Student: What part of its target does this binder cover? The target is an anti-anti-sigma factor from Actinophytocola, and the binder is a 94-residue minibinder.
Target sequence: MSHETVPVTDWETVHEYLTIRRVRERQDLQRVIPVGEIDLCTAPILREALADADVVPNLVVDLSQVDFLALIGVQVLQAARTRRTTANQRLVLTAPTAAAQRVLSLTDAAAELEIYLSTRSALSALSPVRS
Starting design: MSKKLTKEEKRRKREGKLLGKIIEWIIEENGGMTPEEAKEKAGIELIAEKLGIDEESVAKLFNSEDKEKTLMELADKVNNSPEFQIVQNEYFRR

This is the structural model for those sequences.
Amino acid sequence: MSHETVPVTDWETVHEYLTIRRVRERQDLQRVIPVGEIDLCTAPILREALADADVVPNLVVDLSQVDFLALIGVQVLQAARTRRTTANQRLVLTAPTAAAQRVLSLTDAAAELEIYLSTRSALSALSPVRS
Amino acid sequence: MSKKLTKEEKRRKREGKLLGKIIEWIIEENGGMTPEEAKEKAGIELIAEKLGIDEESVAKLFNSEDKEKTLMELADKVNNSPEFQIVQNEYFRR
């Protein structure tokens, strides 16, 4: 495995309470899938994962496996959106759990962030065939 | 309902422990202070500024009989602090 014999387009970063899965859906689209809890301790891990995706113009943050989303995590998502918008890039959130949606709705984040109820819909909306 | 440590209680404990480490780092690395100097007004002001919270809450930590509980309460306050995000990022990358 030290020599590159398999594409490294899908990989994980593992922390005790948060796993970040990364799936390259297309050459121009990265999906980042946090699994577990985004809290004070794990927010920096998410922040780095989102920054790592800055090399790809389309980013989907799949919230379907986020059991807990602290306010600091919402701020991480908002900062990533702002950074990407400034760079003429896209960031969308998909499939938030009830817990994640509640926190997003309690802040102005729901109005600022582009949120899809399904990941499939987001992938279609970010399709290159759209003019 | 069970009285075992819930997922939330475990999360709050680890958050409190992290905040304690960040405060210690602020005192030593950013302030160049001994723990005793940090308890004085200037130390409390520096910590409050770095965390983006009120000085009274910081002073409560130094006077607390239960520092773990007080750190968990402070962690709740910093969760919505833009200042804290800056110092936390510096800590994470140290």

Tutor: It covers a patch built from loops and helices. One side is acidic, with Glu37, Asp39 and Asp67 near Tyr17 and Phe68. The middle is mostly greasy, with Leu40, Cys41, Leu71 and Ile72. The far side mixes Pro44 and Ile45 with the polar or charged Arg47, Glu48 and Gln75. The binder's first helix faces the acidic side, while its fifth and sixth helices lie over the middle and far side. Everything we discuss, structures and outcomes alike, is computed; no affinity has been measured.

Student: Let's start with Arg14Lys and Asn79Glu together. In terms of binding, is this variant an improvement or a regression over the running best, which for now is the starting design?

Tutor: A regression, and a large one by prediction. In the starting design, the binder's Arg14, on the first helix, forms salt bridges with the target's Glu37 and Asp39 and packs against Tyr17 and Cys41. Asn79, on the fifth helix, packs on Leu40, and its side chain hydrogen-bonds to the backbone of Leu71 and Ile72. The variant has no reliable modelled pose, so its new contacts can't be read. Lysine keeps the positive charge, whereas glutamate puts a negative charge in place of a neutral amide, which may suit this spot poorly. The pair was tested together, so the blame can't be divided.

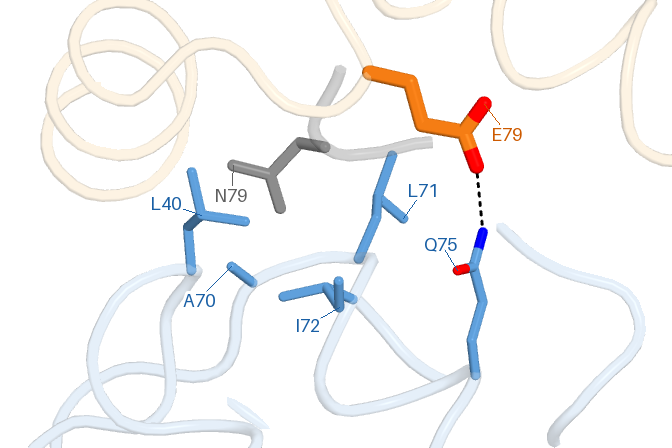
Close-up of Asn79Glu, with the old side chain in gray, the new one in orange and the target's Leu40, Ala70, Leu71, Ile72 and Gln75 in blue. Each close-up shows one of several predicted models, with close polar atoms joined by dashes; the description keeps to bonds found in a majority of the models.

Student: Back to the starting design, then. If I introduce Arg11Gln and Ala75Leu, does binding go down?

Tutor: Yes, the predicted binding drops a long way. Arg11, on the binder's first helix, has a salt bridge with the target's Glu37 and packs on Asp39 and Phe68. Ala75, on the fifth helix, only grazes Leu40. The model doesn't place the variant with confidence. Glutamine has no charge to offer an acidic surface, which probably hurts, but the larger leucine could also contribute, and nothing here separates them.

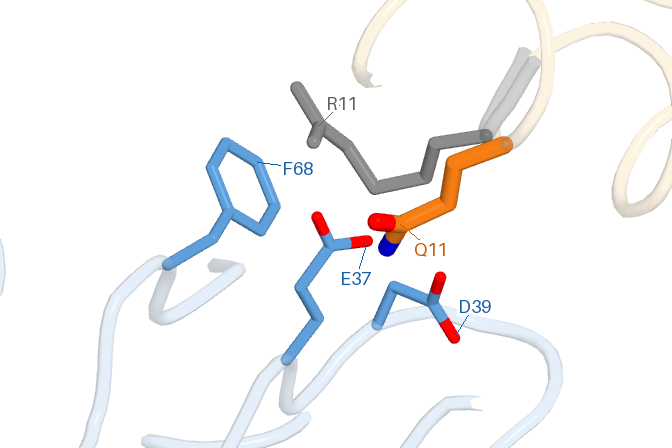
Close-up of Arg11Gln, the variant laid onto the earlier design's pose, with the target's Glu37, Asp39 and Phe68.

Student: What about Arg14Phe with Phe92His? Is that variant going to bind the target worse?

Tutor: Yes, much worse, according to the prediction. Arg14 is the residue that pairs with the target's Glu37 and Asp39, and Phe92, on the binder's sixth helix, packs on Pro44. No trustworthy pose emerges for the variant. Phenylalanine can't replace arginine's charge beside two acids, a likely part of the problem, though the histidine change came along with it and may matter too.

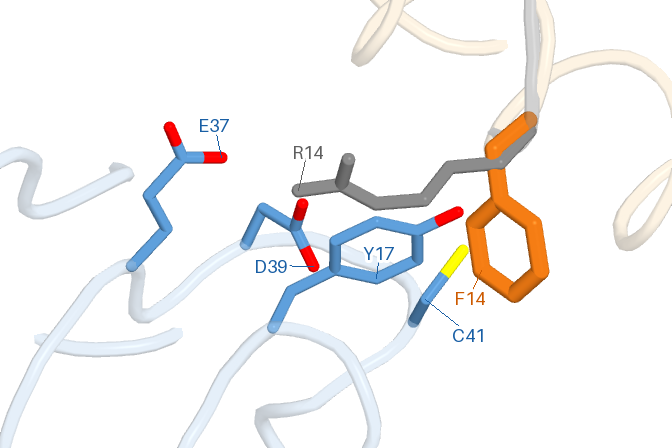
Close-up of Arg14Phe, the variant laid onto the earlier design's pose, with the target's Tyr17, Glu37, Asp39 and Cys41.

Student: Now a single replacement, Phe84Gln. Is the variant predicted to strengthen or weaken binding to the target?

Tutor: Predicted to weaken it, by a large margin. Phe84 sits on the sixth helix and packs on the target's Leu40 and Ile72, in the greasy middle of the patch. With glutamine there, the modelled pose is too uncertain to read. The likely reason is that a polar side chain is a poor partner for those two hydrophobic residues.

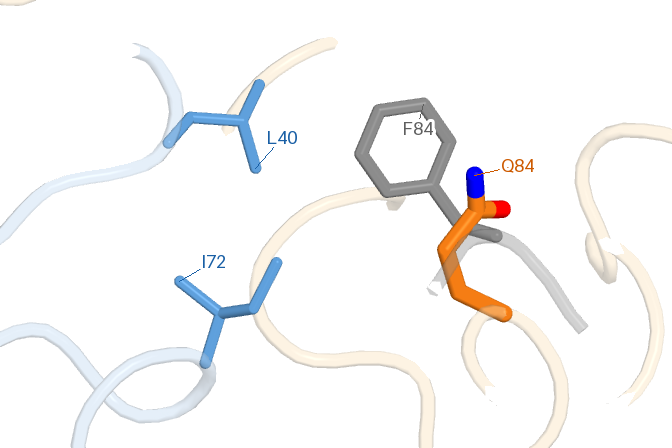
Close-up of Phe84Gln, the variant laid onto the earlier design's pose, with the target's Leu40 and Ile72.

Student: Next door is Glu83. For my report I need a short answer, if you would be so kind: what is the expected effect of Glu83Ala on binding?

Tutor: Expected to have no real effect. Glu83 is also on the sixth helix, but it has no lasting contact with the target, and neither does the alanine. The model adds a hydrogen bond between the binder's Arg14 and the target's Tyr17, without a clear gain in predicted binding. The starting design remains the running best.

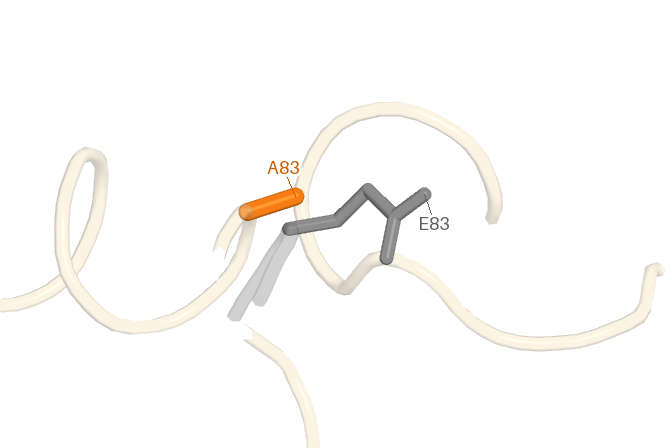
Close-up of Glu83Ala, where no target residue is close enough to be drawn.

Student: And Gln88Ala, further along that helix? Pick the right word for this variant's binding: stronger or weaker?

Tutor: Weaker, and by a lot in the prediction. The side chain of Gln88 hydrogen-bonds to the backbone of the target's Leu40 and packs on Pro44. Alanine is small and has no polar group to make that bond, which probably explains the loss. The variant's own pose is too unsure to show what replaces those contacts.

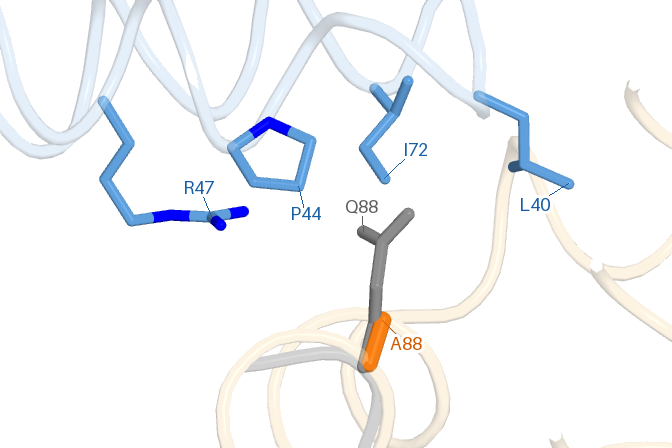
Close-up of Gln88Ala, the variant laid onto the earlier design's pose, with the target's Leu40, Pro44, Arg47 and Ile72.

Student: Let me try the fifth helix with Asn80Arg. In terms of binding, is it an improvement or a regression over the running best?

Tutor: Neither; it is predicted to perform on par. Asn80 starts with a side-chain hydrogen bond to the target's Gln75. Arginine packs on Leu71 instead, and the residue's backbone now bonds to Gln75. Elsewhere, the binder's Lys7 loses its salt bridge with Asp67. The gains and losses may roughly cancel. The replacement isn't kept.

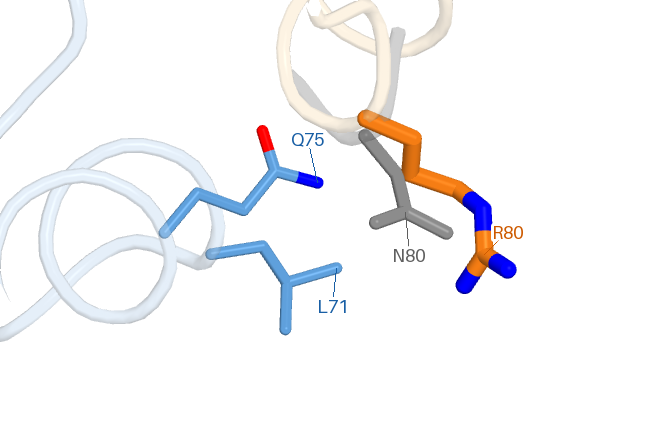
Close-up of Asn80Arg, with the target's Leu71 and Gln75.

Student: So if I introduce Phe92Tyr into the starting design, does binding go down?

Tutor: No, predicted binding goes up, making this the new running best. Phe92 packs on the target's Pro44. Tyrosine keeps that contact, adds packing on Ile45 and hydrogen-bonds to Glu48. It keeps an aromatic ring and gains a hydroxyl, which seems to suit a spot where greasy and acidic residues sit side by side.

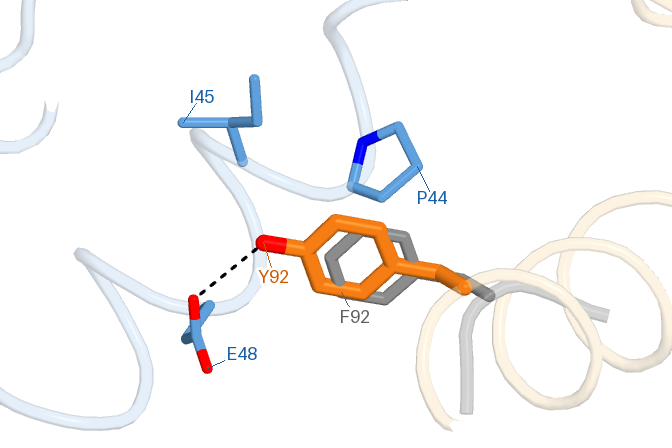
Close-up of Phe92Tyr, with the target's Pro44, Ile45 and Glu48.

Student: With Tyr92 in place, I'd combine Leu18Phe and Gln85Leu. Is that variant going to bind the target worse?

Tutor: No, better, by prediction, so both replacements are carried forward. On the first helix, Leu18 packs on the target's Cys41; phenylalanine reaches Leu40 as well. On the sixth, Gln85 gives up hydrogen bonds to Arg47 and Gln75, while leucine packs on Arg47, Ile72 and Gln75. Nearby, Asn79 gains a backbone hydrogen bond to Gln75, and Asn89 packs on Arg47. Extra hydrophobic contact may outweigh the lost polar bonds, but the two changes can't be credited separately.

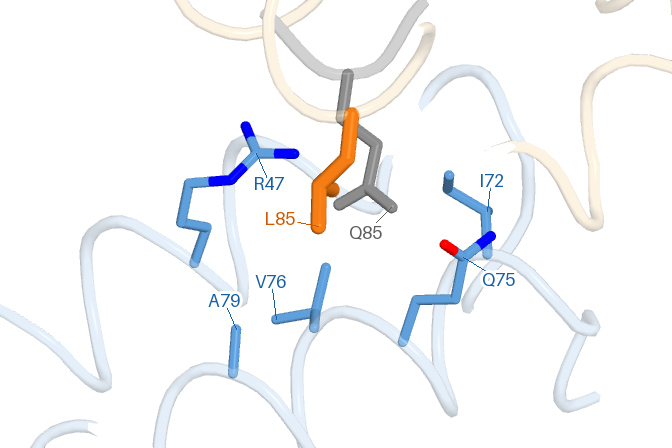
Close-up of Gln85Leu, with the target's Arg47, Ile72, Gln75, Val76 and Ala79.

Student: Now position 92 again, this time Tyr92Leu. Is the variant predicted to strengthen or weaken binding to the target?

Tutor: Predicted to weaken it, strongly. Leucine still packs on the target's Pro44, but the hydrogen bond to Glu48 is gone. Asn79 also loses its side-chain bond to the backbone of Leu71. Leucine has neither a ring nor a hydroxyl, so greasy contact alone doesn't seem to be enough here.

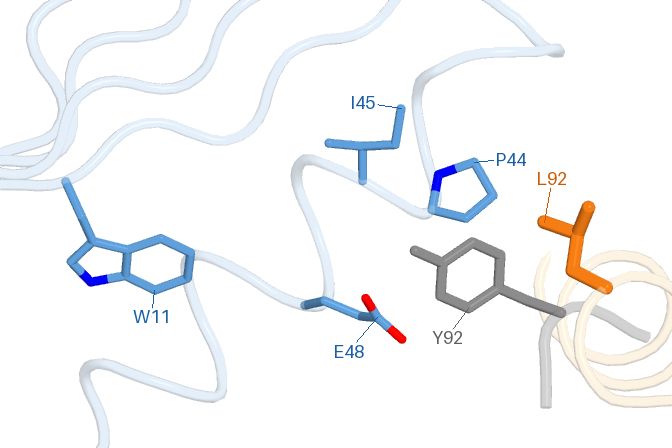
Close-up of Tyr92Leu, with the target's Trp11, Pro44, Ile45 and Glu48.

Student: Asn79 keeps coming up. For the report again, what is the expected effect of Asn79Phe on binding?

Tutor: Expected to diminish binding, and severely. Asn79 packs on the target's Leu40 and Ile72, its side chain bonds to the backbone of Leu71 and Ile72, and its own backbone bonds to Ile72 and Gln75. The model can't settle on a pose with phenylalanine. Its side chain can pack but can't form those polar bonds, a plausible cause since this replacement was made alone.

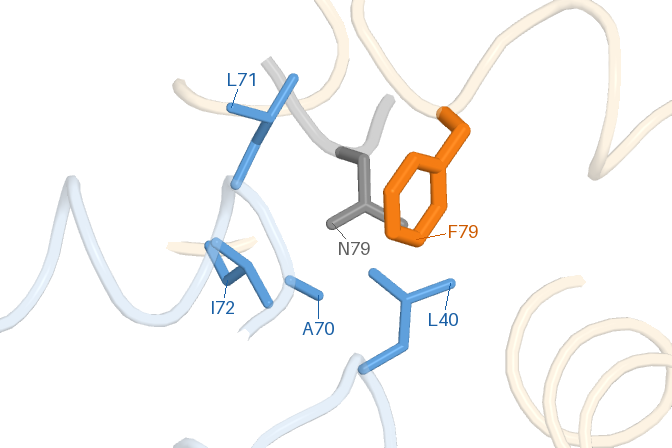
Close-up of Asn79Phe, with the target's Leu40, Ala70, Leu71 and Ile72.

Student: On the first helix, take Arg11Glu plus Glu15Ala. Pick the right word for this variant's binding: stronger or weaker?

Tutor: Weaker, by a wide margin in the prediction. Arg11 pairs with the target's Glu37. Glu15 is less tidy: it sits near Asp39, a like charge, yet packs on Asp39 and Leu40 and hydrogen-bonds to Leu40's backbone. The variant's placement is unreliable. Reversing the charge at 11 puts one acid among others, a likely source of repulsion, but the share due to losing Glu15 stays unknown.

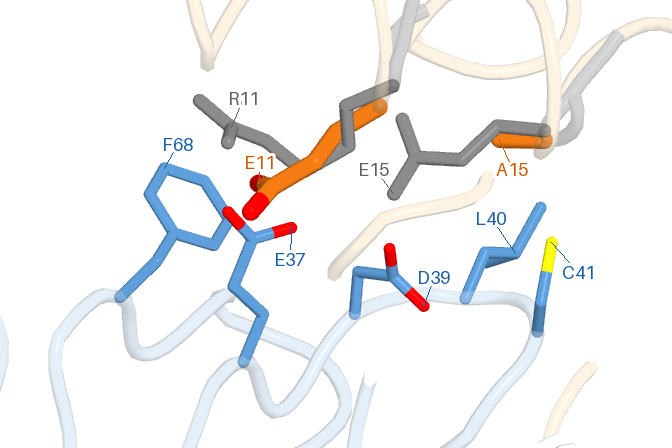
Close-up of Arg11Glu and Glu15Ala, the variant laid onto the earlier design's pose, with the target's Glu37, Asp39, Leu40, Cys41 and Phe68.

Student: Position 75 was only tried as part of a pair. In terms of binding, is Ala75Val an improvement or a regression over the running best?

Tutor: An improvement, according to the prediction, and it becomes the running best. Ala75 hardly touches the target's Leu40, whereas valine packs on it properly. Asn79 loses its side-chain bond to the backbone of Leu71, apparently a price worth paying. The likely benefit is a modest increase in hydrophobic contact.

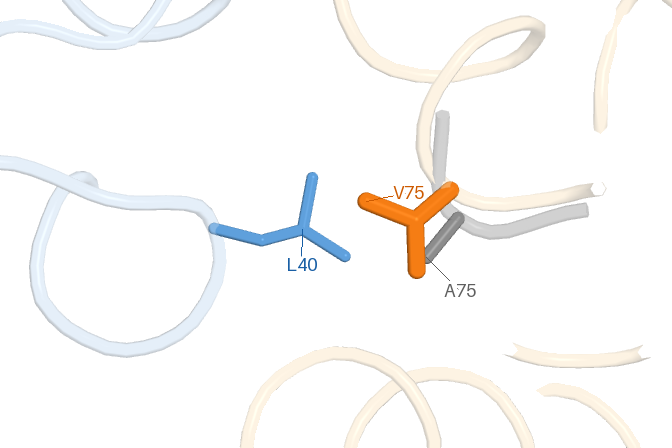
Close-up of Ala75Val, with the target's Leu40.

Student: Keeping Val75, if I introduce Glu15Gln and Asn89Arg, does binding go down?

Tutor: Yes, it is predicted to drop far. Gln15 removes the like charge near the target's Asp39, hydrogen-bonds to it and packs on Leu40 and Cys41, but loses the bond to Leu40's backbone. On the sixth helix, Asn89 has a hydrogen bond to Arg47; Arg89 still packs there but brings a second positive charge close by. That repulsion may weigh heavily, though the pair leaves the question open.

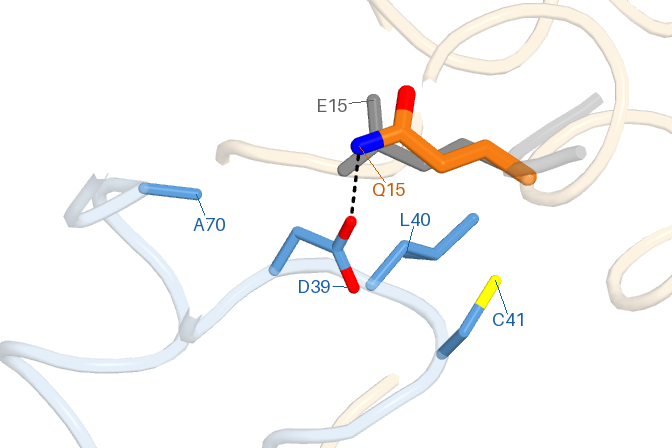
Close-up of Glu15Gln, with the target's Asp39, Leu40, Cys41 and Ala70.

Student: The surroundings have changed since we looked at Phe84. Is the Phe84Gln variant going to bind the target worse in this newer design?

Tutor: Yes, far worse, by prediction. This time the glutamine can be seen, and it holds no stable contact with the target. The whole pose shifts: Arg14 no longer packs on Cys41, Val78 leaves Leu40, and Asn79 loses its side-chain bond to the backbone of Ile72. As before, a polar group seems ill-suited to the site between Leu40 and Ile72.

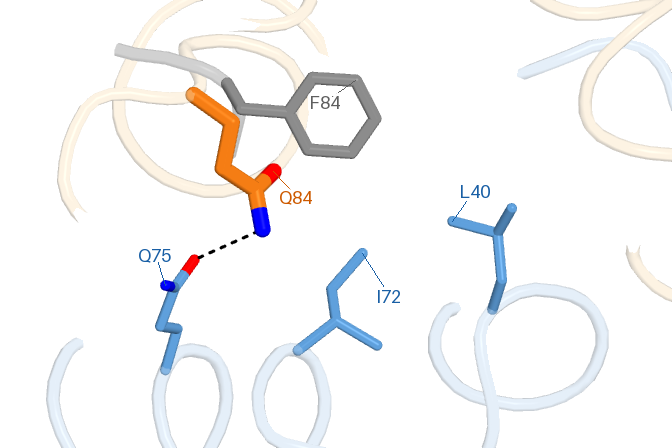
Close-up of Phe84Gln, with the target's Leu40, Ile72 and Gln75.

Student: And Val75Gln? Is that variant predicted to strengthen or weaken binding to the target?

Tutor: Predicted to weaken it, again by a large margin. Glutamine still packs on the target's Leu40, but Asn79 loses its side-chain bond to the backbone of Ile72. A polar side chain may be less at home against leucine, yet these contacts don't fully explain so big a drop.

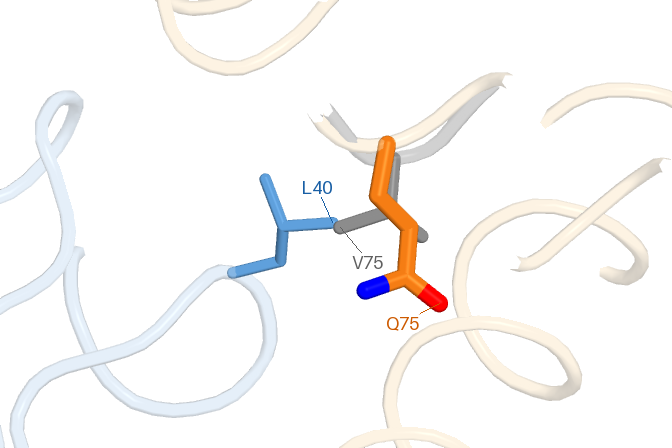
Close-up of Val75Gln, the old binder laid onto the new pose, with the target's Leu40.

Student: Which design is the overall best, then?

Tutor: The one carrying Phe92Tyr, Leu18Phe, Gln85Leu and Ala75Val. It is predicted to bind far better than the starting design, and its modelled interface is confident.
Final design: MSKKLTKEEKRRKREGKFLGKIIEWIIEENGGMTPEEAKEKAGIELIAEKLGIDEESVAKLFNSEDKEKTLMELVDKVNNSPEFLIVQNEYYRR

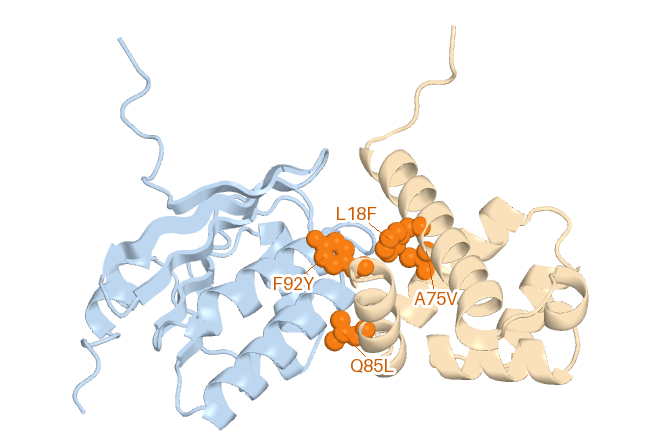
The whole final complex, with the target in pale blue, the binder in pale orange and the side chains that differ from the start as orange spheres.

Student: So what does this target want from a binder?

Tutor: The predictions favor positive charge facing the acidic side: Arg11 and Arg14 both meet Glu37, and every variant that changed either one fell sharply, though always with a second replacement. Glu15 also looks worth keeping, with the same doubt.

In the middle, they favor hydrophobic side chains around Leu40 and Ile72. Phe84 is the clearest case, since glutamine fails there in two different designs. Valine suits position 75 better than alanine or glutamine; leucine was tried only in a losing pair. Phe18 and Leu85 look helpful, but only as a pair.

Greasiness isn't the answer everywhere. Asn79 and Gln88 should stay polar, to bond with the target's backbone. Position 92 favors tyrosine, which combines a ring against Pro44 with a hydrogen bond to Glu48. Near Arg47, Asn89 seems safer than another positive charge, though that too was tested only in a pair. Positions 80 and 83 tolerate the one change tried at each, so they offer some freedom. Above all, the predictions advise against polar side chains at 75 and 84, and against losing the polar partners at 79 and 88.